The binder covered a surface of helices and neighbouring loops, where acidic side chains lay among hydrophobic ones, on a response regulatory domain-containing protein from Flavobacteriaceae. All structures and binding effects described here were computed, and none was measured.

The target sequence was: MSTLGNEEPIMNILLVEDNIADIFIMQEAIDELNTGHHLEIANNGETALEKIKNTGQINRGNLFNLIILDINIPRPDGRLILKFLKEDLKYRDIPVVILTTSNDWNDIKYAYENQANTFVTKPTEIEDFFKYIKSIVSYWEKLASSV

The starting design, a 94-residue minibinder, was: RVREHISGKRADIFLGNTPAYGLVIDDVKVYIRLFPPRDTVSIFVRRKRDGKVKRKSITIRERVEMVTIDIEDDSVRVRVLTEDGRVRELILEN

Backbone model:
């Protein structure tokens, strides 16, 4: 088990998000962790699928250790991305966190029925948004180092 | 619709109904998020200098007409004009 600030693994994070302000906030929050995590951005579902599939053959498994996914993105939307990831044995073990403006129970139910790891509604306060992003990344960073 | 006027290290931004807007001038990033039903605006300002990051945010629960950003060596000043004529201010100091 790694300790914080010493030998934490560098995470490869895919952010699937088309809102430029939200992308900037997420980039700033991850940078504030000061851990050197790599963040790739897909601003639509087609680009997200291309990046996910472009992990190479056998080069240490999947490129991404964490996918942060907004369900309200240009097609294919985040619902289809989530289902694709969790139906494929190659990708189903990649943690998927839904981060979206929706707090609709049907969206929450769909996400968990399709094995999303967490569903988070984007807060209005930017400081809360920072806290949520940092908490999500730190949590999965710890799991990646121990599991 | 967003209209912006940028002159040197000053920007005037007229938000309209745009849900999100981002601006980068030199080492300063400004994010503006408009929330439904458009009576709430969150503004985030960040400056990165010599490896140090300073940031500040404000949430304004009023309809906003215009945001003005003034960038100086020792500060970033953001003024927010609401539709009812009030001015709110956010200052990020070095």
């Amino acid at each position: 088990m790694s300790t914080l600030g010493n030998e934490e693994p560098i995470m490869n994070i895919l952010l699937v998000e088309d809102n430029i302000a939200d992308i900037f906030i997420m980039q700033e929050a991850i940078d504030e962790l000061n851990t050197g995590h790599h963040l790739e951005i897909a601003n639509n579902g087609e680009t997200a699928l291309e990046k996910i599939k472009n992990t190479g053959q056998i080069n240490r498994g999947n490129l991404f250790n964490l996918i942060i996914l907004d369900i309200n993105i240009p097609r294919p939307d985040g619902r289809l991305i989530l289902k694709f990831l969790k139906e494929d044995l190659k990708y189903r073990d990649i943690p998927v966190v839904i981060l979206t403006t929706s707090n609709d129970w049907n969206d929450i139910k769909y996400a968990y029925e399709n094995q999303a790891n967490t569903f988070v509604t984007k807060p209005t306060e930017i400081e809360d948004f920072f806290k949520y992003i940092k908490s999500i990344v730190s949590y999965w960073e710890k799991l990646a180092s121990s599991v | 619709r967003v209209r912006e006027h940028i002159s040197g290290k000053r920007a005037d931004i007229f938000l309209g109904n745009t849900p999100a807007y981002g601006l980068v001038i030199d080492d300063v990033k400004v994010y503006i998020r408009l929330f439904p039903p458009r009576d709430t605006v969150s503004i985030f300002v960040r400056r990165k200098r010599d490896g140090k990051v300073k940031r500040k945010s404000i949430t304004i629960r009023e309809r906003v007409e215009m945001v003005t950003i003034d960038i100086e060596d020792d500060s970033v000043r953001v003024r927010v004009l609401t539709e009812d004529g009030r001015v709110r201010e956010l200052i990020l100091e070095n």

This design faced the target with a set of β-strands and loops, and it served as the current lead when the rounds began.

Round 1 swapped R to E at position 61, in a binder loop where the arginine had formed a salt bridge with the target's E125. The variant was predicted to bind worse, and no reliable bound arrangement emerged. Reversing the charge probably turned an attraction to E125 into repulsion.

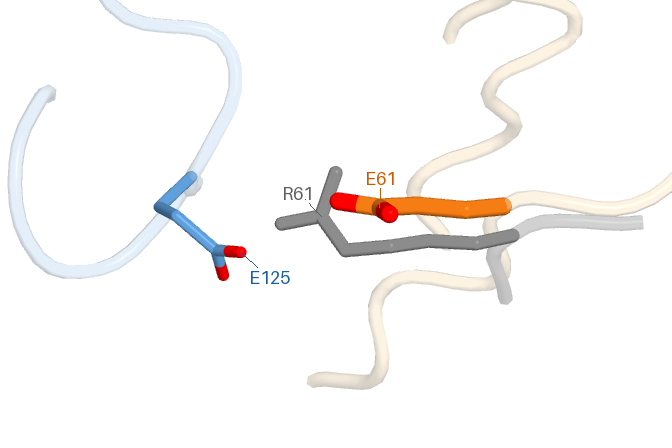
The R to E swap at position 61 near E125, with the old side chain in gray, the new one in orange and target residues in blue. Only one of the repeated predictions is pictured each time, with dashes for its possible hydrogen bonds; the text counts only contacts that most of the models share.

In round 2, R to N at position 33 replaced a strand 4 arginine that had packed against the target's D22 and paired with its charge. This was predicted to diminish binding, and the placement of the binder became uncertain. Asparagine, shorter and neutral, could not have kept the salt bridge.

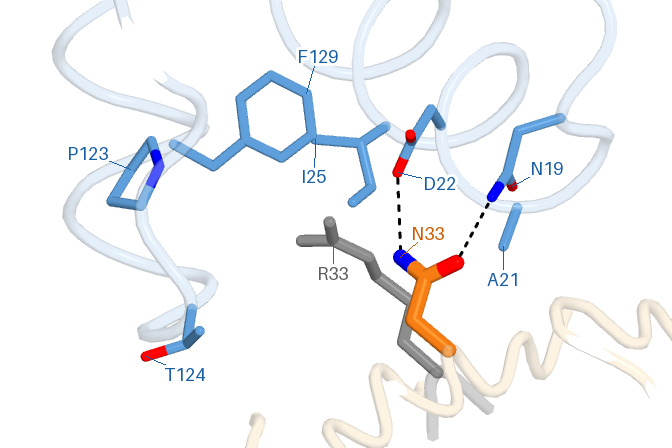
R to N at position 33, with target residues including D22, I25 and T124.

Round 3 changed R to Y at position 55, on strand 6. The arginine had rested against the target's E32 and F130 and formed salt bridges with E32 and E127, although the like-charged K134 lay close by. By the model, the variant was less likely to bind, and it had no dependable pose. Losing the attraction to the glutamates presumably outweighed any relief from K134.

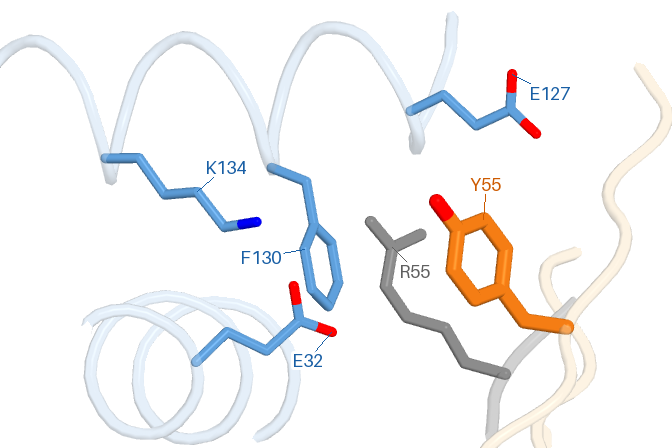
R to Y at position 55, beside the target's E32, E127, F130 and K134.

Round 4 made the swap S to H at position 57, where the serine of strand 6 had lain against the target's I126. Binding was predicted to be worse, and the complex could not be modelled with confidence. An imidazole ring may have been too large for the space beside I126.

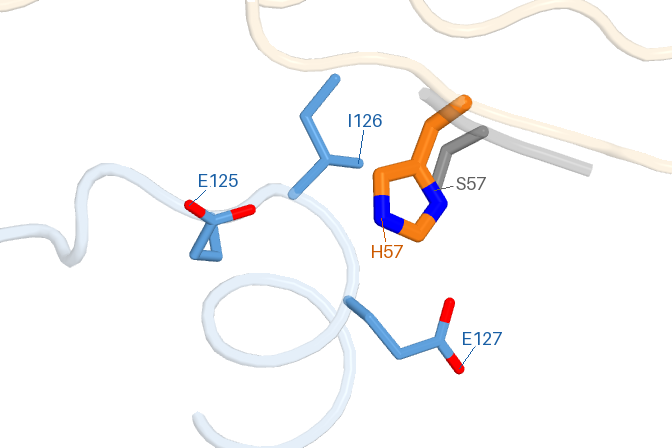
S to H at position 57, near the target's E125, I126 and E127.

Round 5 introduced F to R at position 44, on strand 5, where the ring had contacted the target's E28, I126 and F130. The swap was predicted to diminish binding and left the pose unresolved. Despite the nearby acids, a charged group was probably a poor partner for the nonpolar I126 and F130.

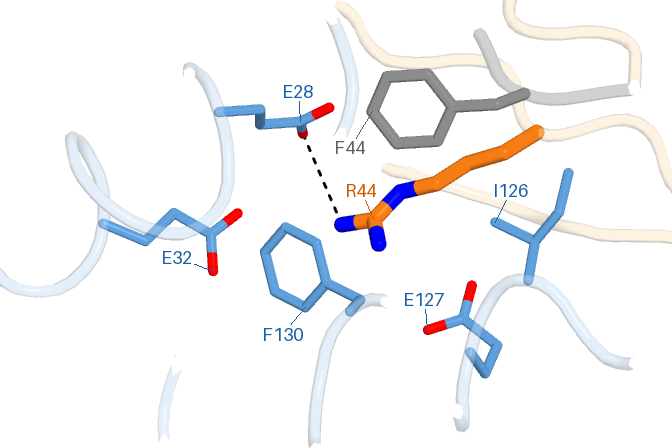
F to R at position 44, among the target's E28, E32, I126, E127 and F130.

Round 6 combined A to V at position 20 with F to I at position 44. The alanine, on strand 3, had touched the target's A21, and the phenylalanine had met E28, I126 and F130. The pair was predicted to bind worse, with no trustworthy placement. Both new side chains branch next to the backbone and may have fitted awkwardly, but their effects could not be separated.

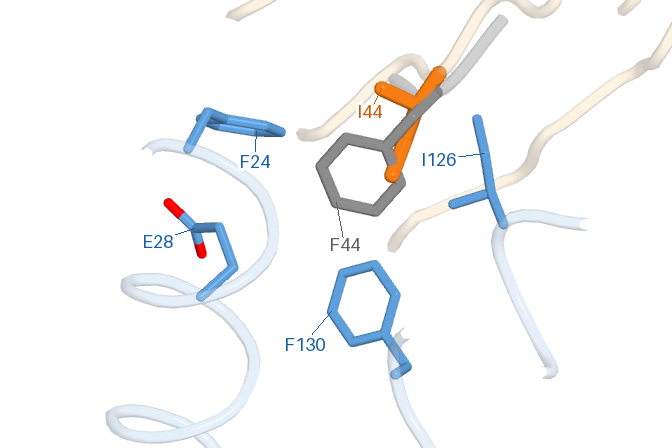
F to I at position 44, with the target's F24, E28, I126 and F130.

Round 7 paired Y to K at position 31 with T to D at position 59. The tyrosine, on strand 4, had covered the target's A21 and F24, while the threonine, on strand 6, had packed against E125 and hydrogen-bonded to it. The model rated this variant less likely to bind and found no convincing pose. A charge against a nonpolar patch, or an acid beside a glutamate, could each have been responsible.

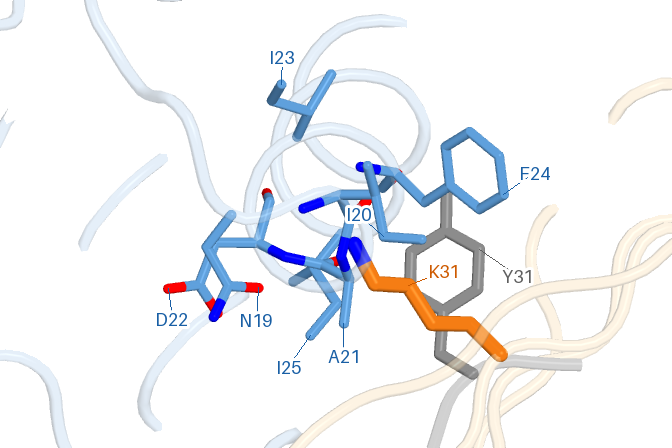
Y to K at position 31, with the variant laid onto the earlier design's pose near target residues including A21 and F24.

Round 8 brought F to Y at position 35 and S to F at position 42. The loop phenylalanine had leaned on the target's T124, and the strand 5 serine had touched I126 and hydrogen-bonded to the T124 backbone. Together the swaps were predicted to diminish binding, and the bound geometry was unclear. A ring at position 42 would have removed the hydrogen bond and added bulk, though the change at 35 may also have mattered.

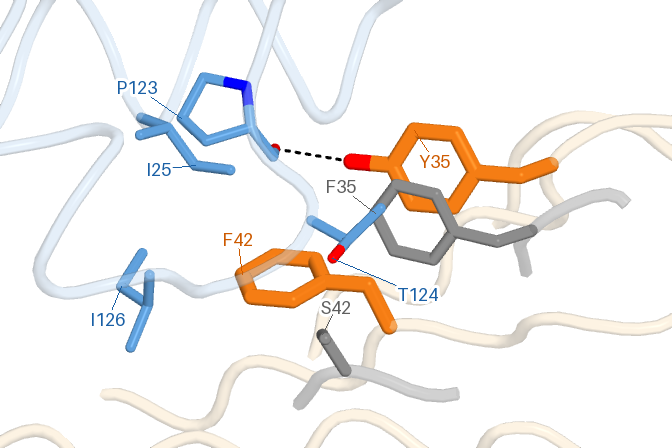
S to F at position 42 and F to Y at position 35, near the target's I25, P123, T124 and I126.

Round 9 joined T to I at position 40 with F to L at position 44. The loop threonine had only grazed the target's T124, whereas the phenylalanine had lain against E28, I126 and F130. This design was predicted to bind far better and became the current lead. The new I40 packed against T124, and L44 against the target's F24 and I126. The binder's Y31 also reached the target's I20, and its R33 gained contact with I126 and a hydrogen bond to the T124 backbone. The binder's K29 lost its salt bridge to E28, and its R55 no longer packed against E32. Better-fitting aliphatic side chains may have let the surfaces settle together, but neither swap was tested alone.

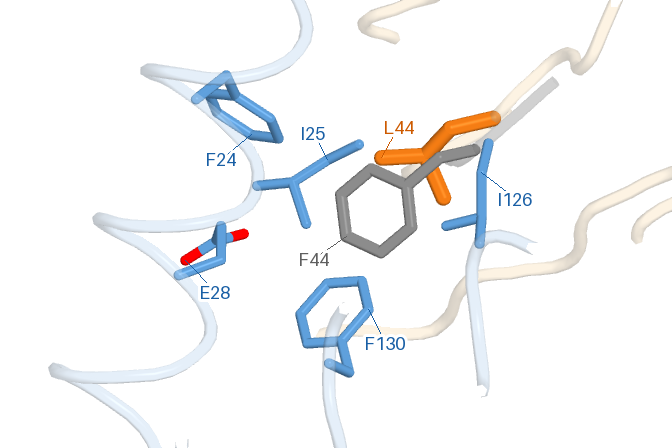
F to L at position 44, with the target's F24, I25, E28, I126 and F130.

In round 10, F to D at position 35 accompanied S to G at position 57, replacing side chains that had rested on the target's T124 and I126, respectively. Predicted binding was much worse than for the current lead. D35 scarcely reached T124, G57 only brushed I126 and E127, and the binder's R33 lost its I126 contact and its hydrogen bond to the T124 backbone. Thinner packing was a likely cause, although it could not be assigned to either swap.

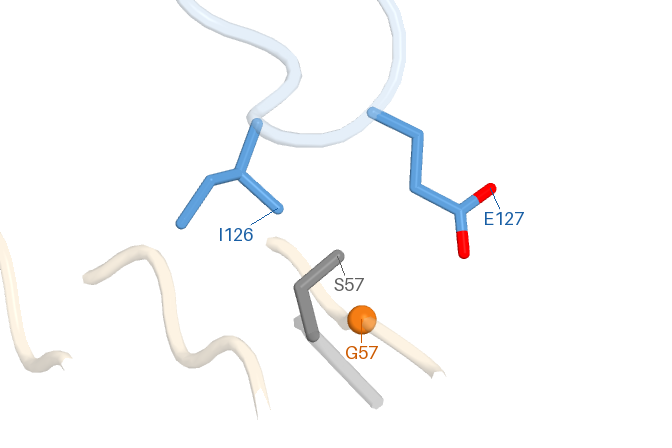
S to G at position 57, beside the target's I126 and E127.

Round 11 tested Y to A at position 31, where the tyrosine now spanned the target's I20, A21 and F24. The swap was predicted to boost binding and was kept in the current lead. Alanine still touched A21 and F24. The binder's V24 now met the target's F24, its K29 regained the salt bridge to E28, and its L44 shifted from F24 to I25. Packing of the binder's R33 on I126 and I40 on T124 was lost. Removing the ring probably let the strands sit more comfortably against this helix.

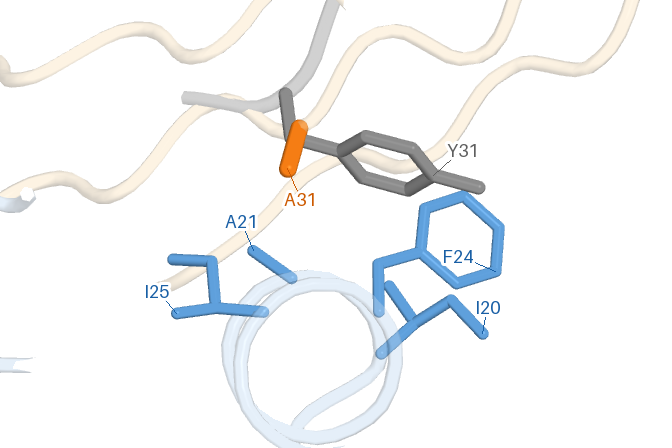
Y to A at position 31, facing the target's I20, A21, F24 and I25.

Round 12 followed with A to E at position 31, the site facing the target's A21 and F24. By the model, the variant was much less likely to bind. Glutamate touched the same residues, but the binder's V24, K29 and L44 lost their newly gained contacts, and the packing of its R33, I40 and L44 reverted to the pattern seen with tyrosine. Extra bulk and a charge against nonpolar surface probably both counted against it.

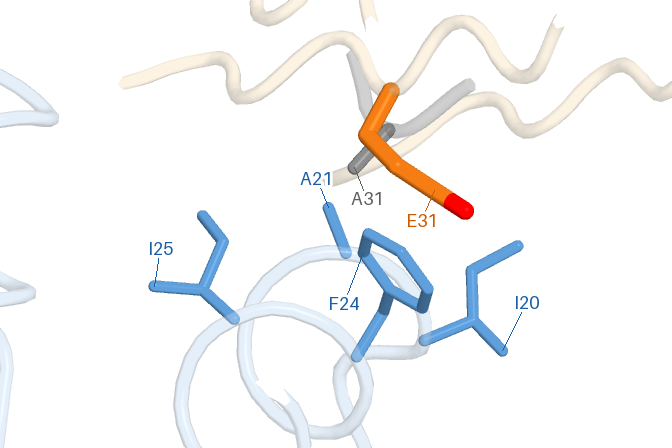
A to E at position 31, with the target's I20, A21, F24 and I25.

Round 13 coupled A to V at position 31 with R to K at position 46. The alanine had contacted the target's A21 and F24, and the strand 5 arginine had packed against E28 in a salt bridge. The combination was predicted to diminish binding sharply. Both new residues kept those contacts, and the binder's R61 added a hydrogen bond to T124. However, its V24 left the target's F24, its K29 parted from E28, and its L44 moved from I25 back to F24. The resemblance to round 12 suggested crowding at position 31, though a cost from the lysine could not be excluded.

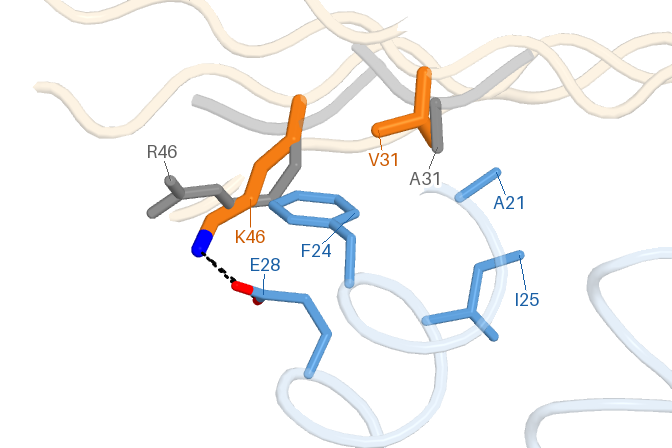
A to V at position 31 and R to K at position 46, near the target's A21, F24, I25 and E28.

Round 14 swapped K to M at position 29 and R to Q at position 55. The lysine, on strand 4, had touched the target's F24 and paired with E28, while the arginine had bridged E32 and E127 and rested on F130. The variant was predicted to bind far worse, and the model could not place it reliably. Removing both positive charges from an acidic surface was the probable cause, with the share of each unknown.

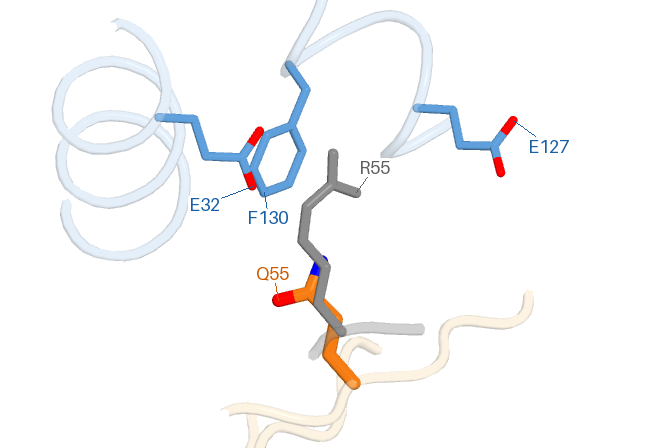
R to Q at position 55, near the target's E32, E127 and F130.

Round 15 made the swap A to G at position 20, where the alanine by then only skimmed the target's N19, I20 and A21. This design was more likely to bind, by the model, and became the current lead. Glycine made equally faint contact, but the backbone of the binder's P19 hydrogen-bonded to N19, its A31 reached I25, and its I40 returned to T124. The benefit seemed indirect, perhaps arising from extra room or backbone freedom.

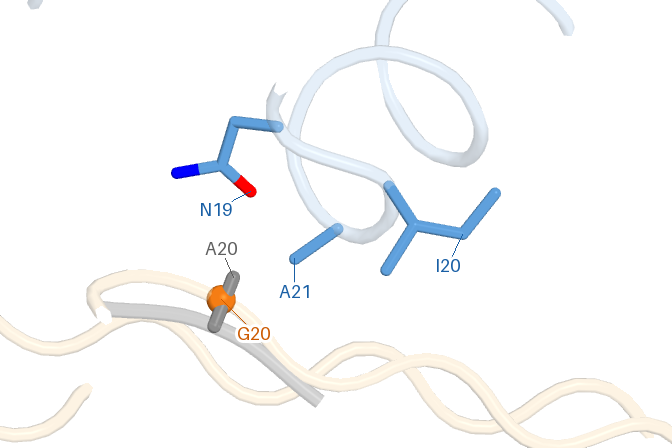
A to G at position 20, beside the target's N19, I20 and A21.

Round 16 tried G to A at position 22, a strand 3 site in marginal contact with the target's I20 and F24. Predicted binding was essentially unchanged, and the current lead was retained. The added methyl group packed against I20, apparently too small a gain to matter.

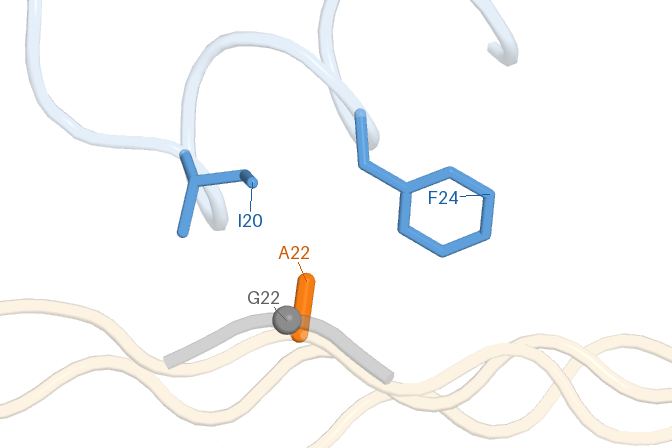
G to A at position 22, near the target's I20 and F24.

The best design overall came from round 15 and carried A to G at position 20, Y to A at position 31, T to I at position 40 and F to L at position 44. It was predicted to bind far better than the starting design, with a confidently modelled interface.

Its sequence was: RVREHISGKRADIFLGNTPGYGLVIDDVKVAIRLFPPRDIVSILVRRKRDGKVKRKSITIRERVEMVTIDIEDDSVRVRVLTEDGRVRELILEN

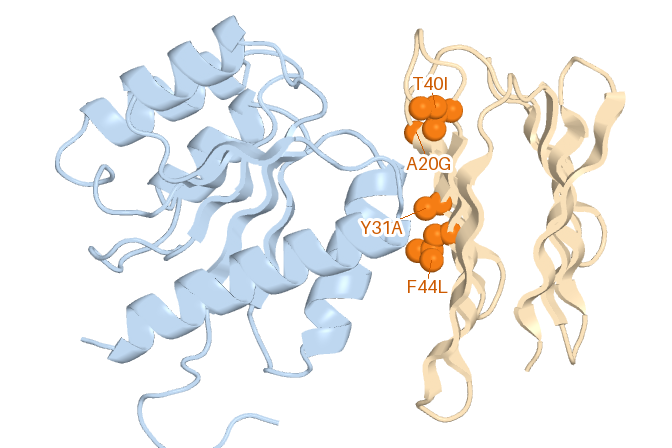
The whole final complex, with the target in pale blue, the binder in pale orange and side chains that differ from the start as orange spheres.

Overall, the predictions favored a binder that met the target's acids with positive side chains: R33 at D22, K29 and R46 at E28, R55 at E32 and E127, and R61 at E125. In the best design, R33 also packed against the target's I25 and F129 and hydrogen-bonded to the backbone of P123 and T124. Between these charges, the predictions favored modestly sized nonpolar residues, with the binder's A31 against A21, F24 and I25, and its L44 against I126 and F130. The binder's F35 and I40 covered T124, and glycine was preferred at position 20. Small polar residues completed the interface, with the binder's S42 bonded to the T124 backbone, S57 against I126 and T59 bonded to E125, although the support for positions 29, 35, 40, 42, 46 and 59, and for leucine at 44, came only from paired swaps. The changes to avoid, by the model, were removing or reversing the positive charges, placing charged groups against the hydrophobic patches, and adding bulk at positions 31 and 57, and possibly 42.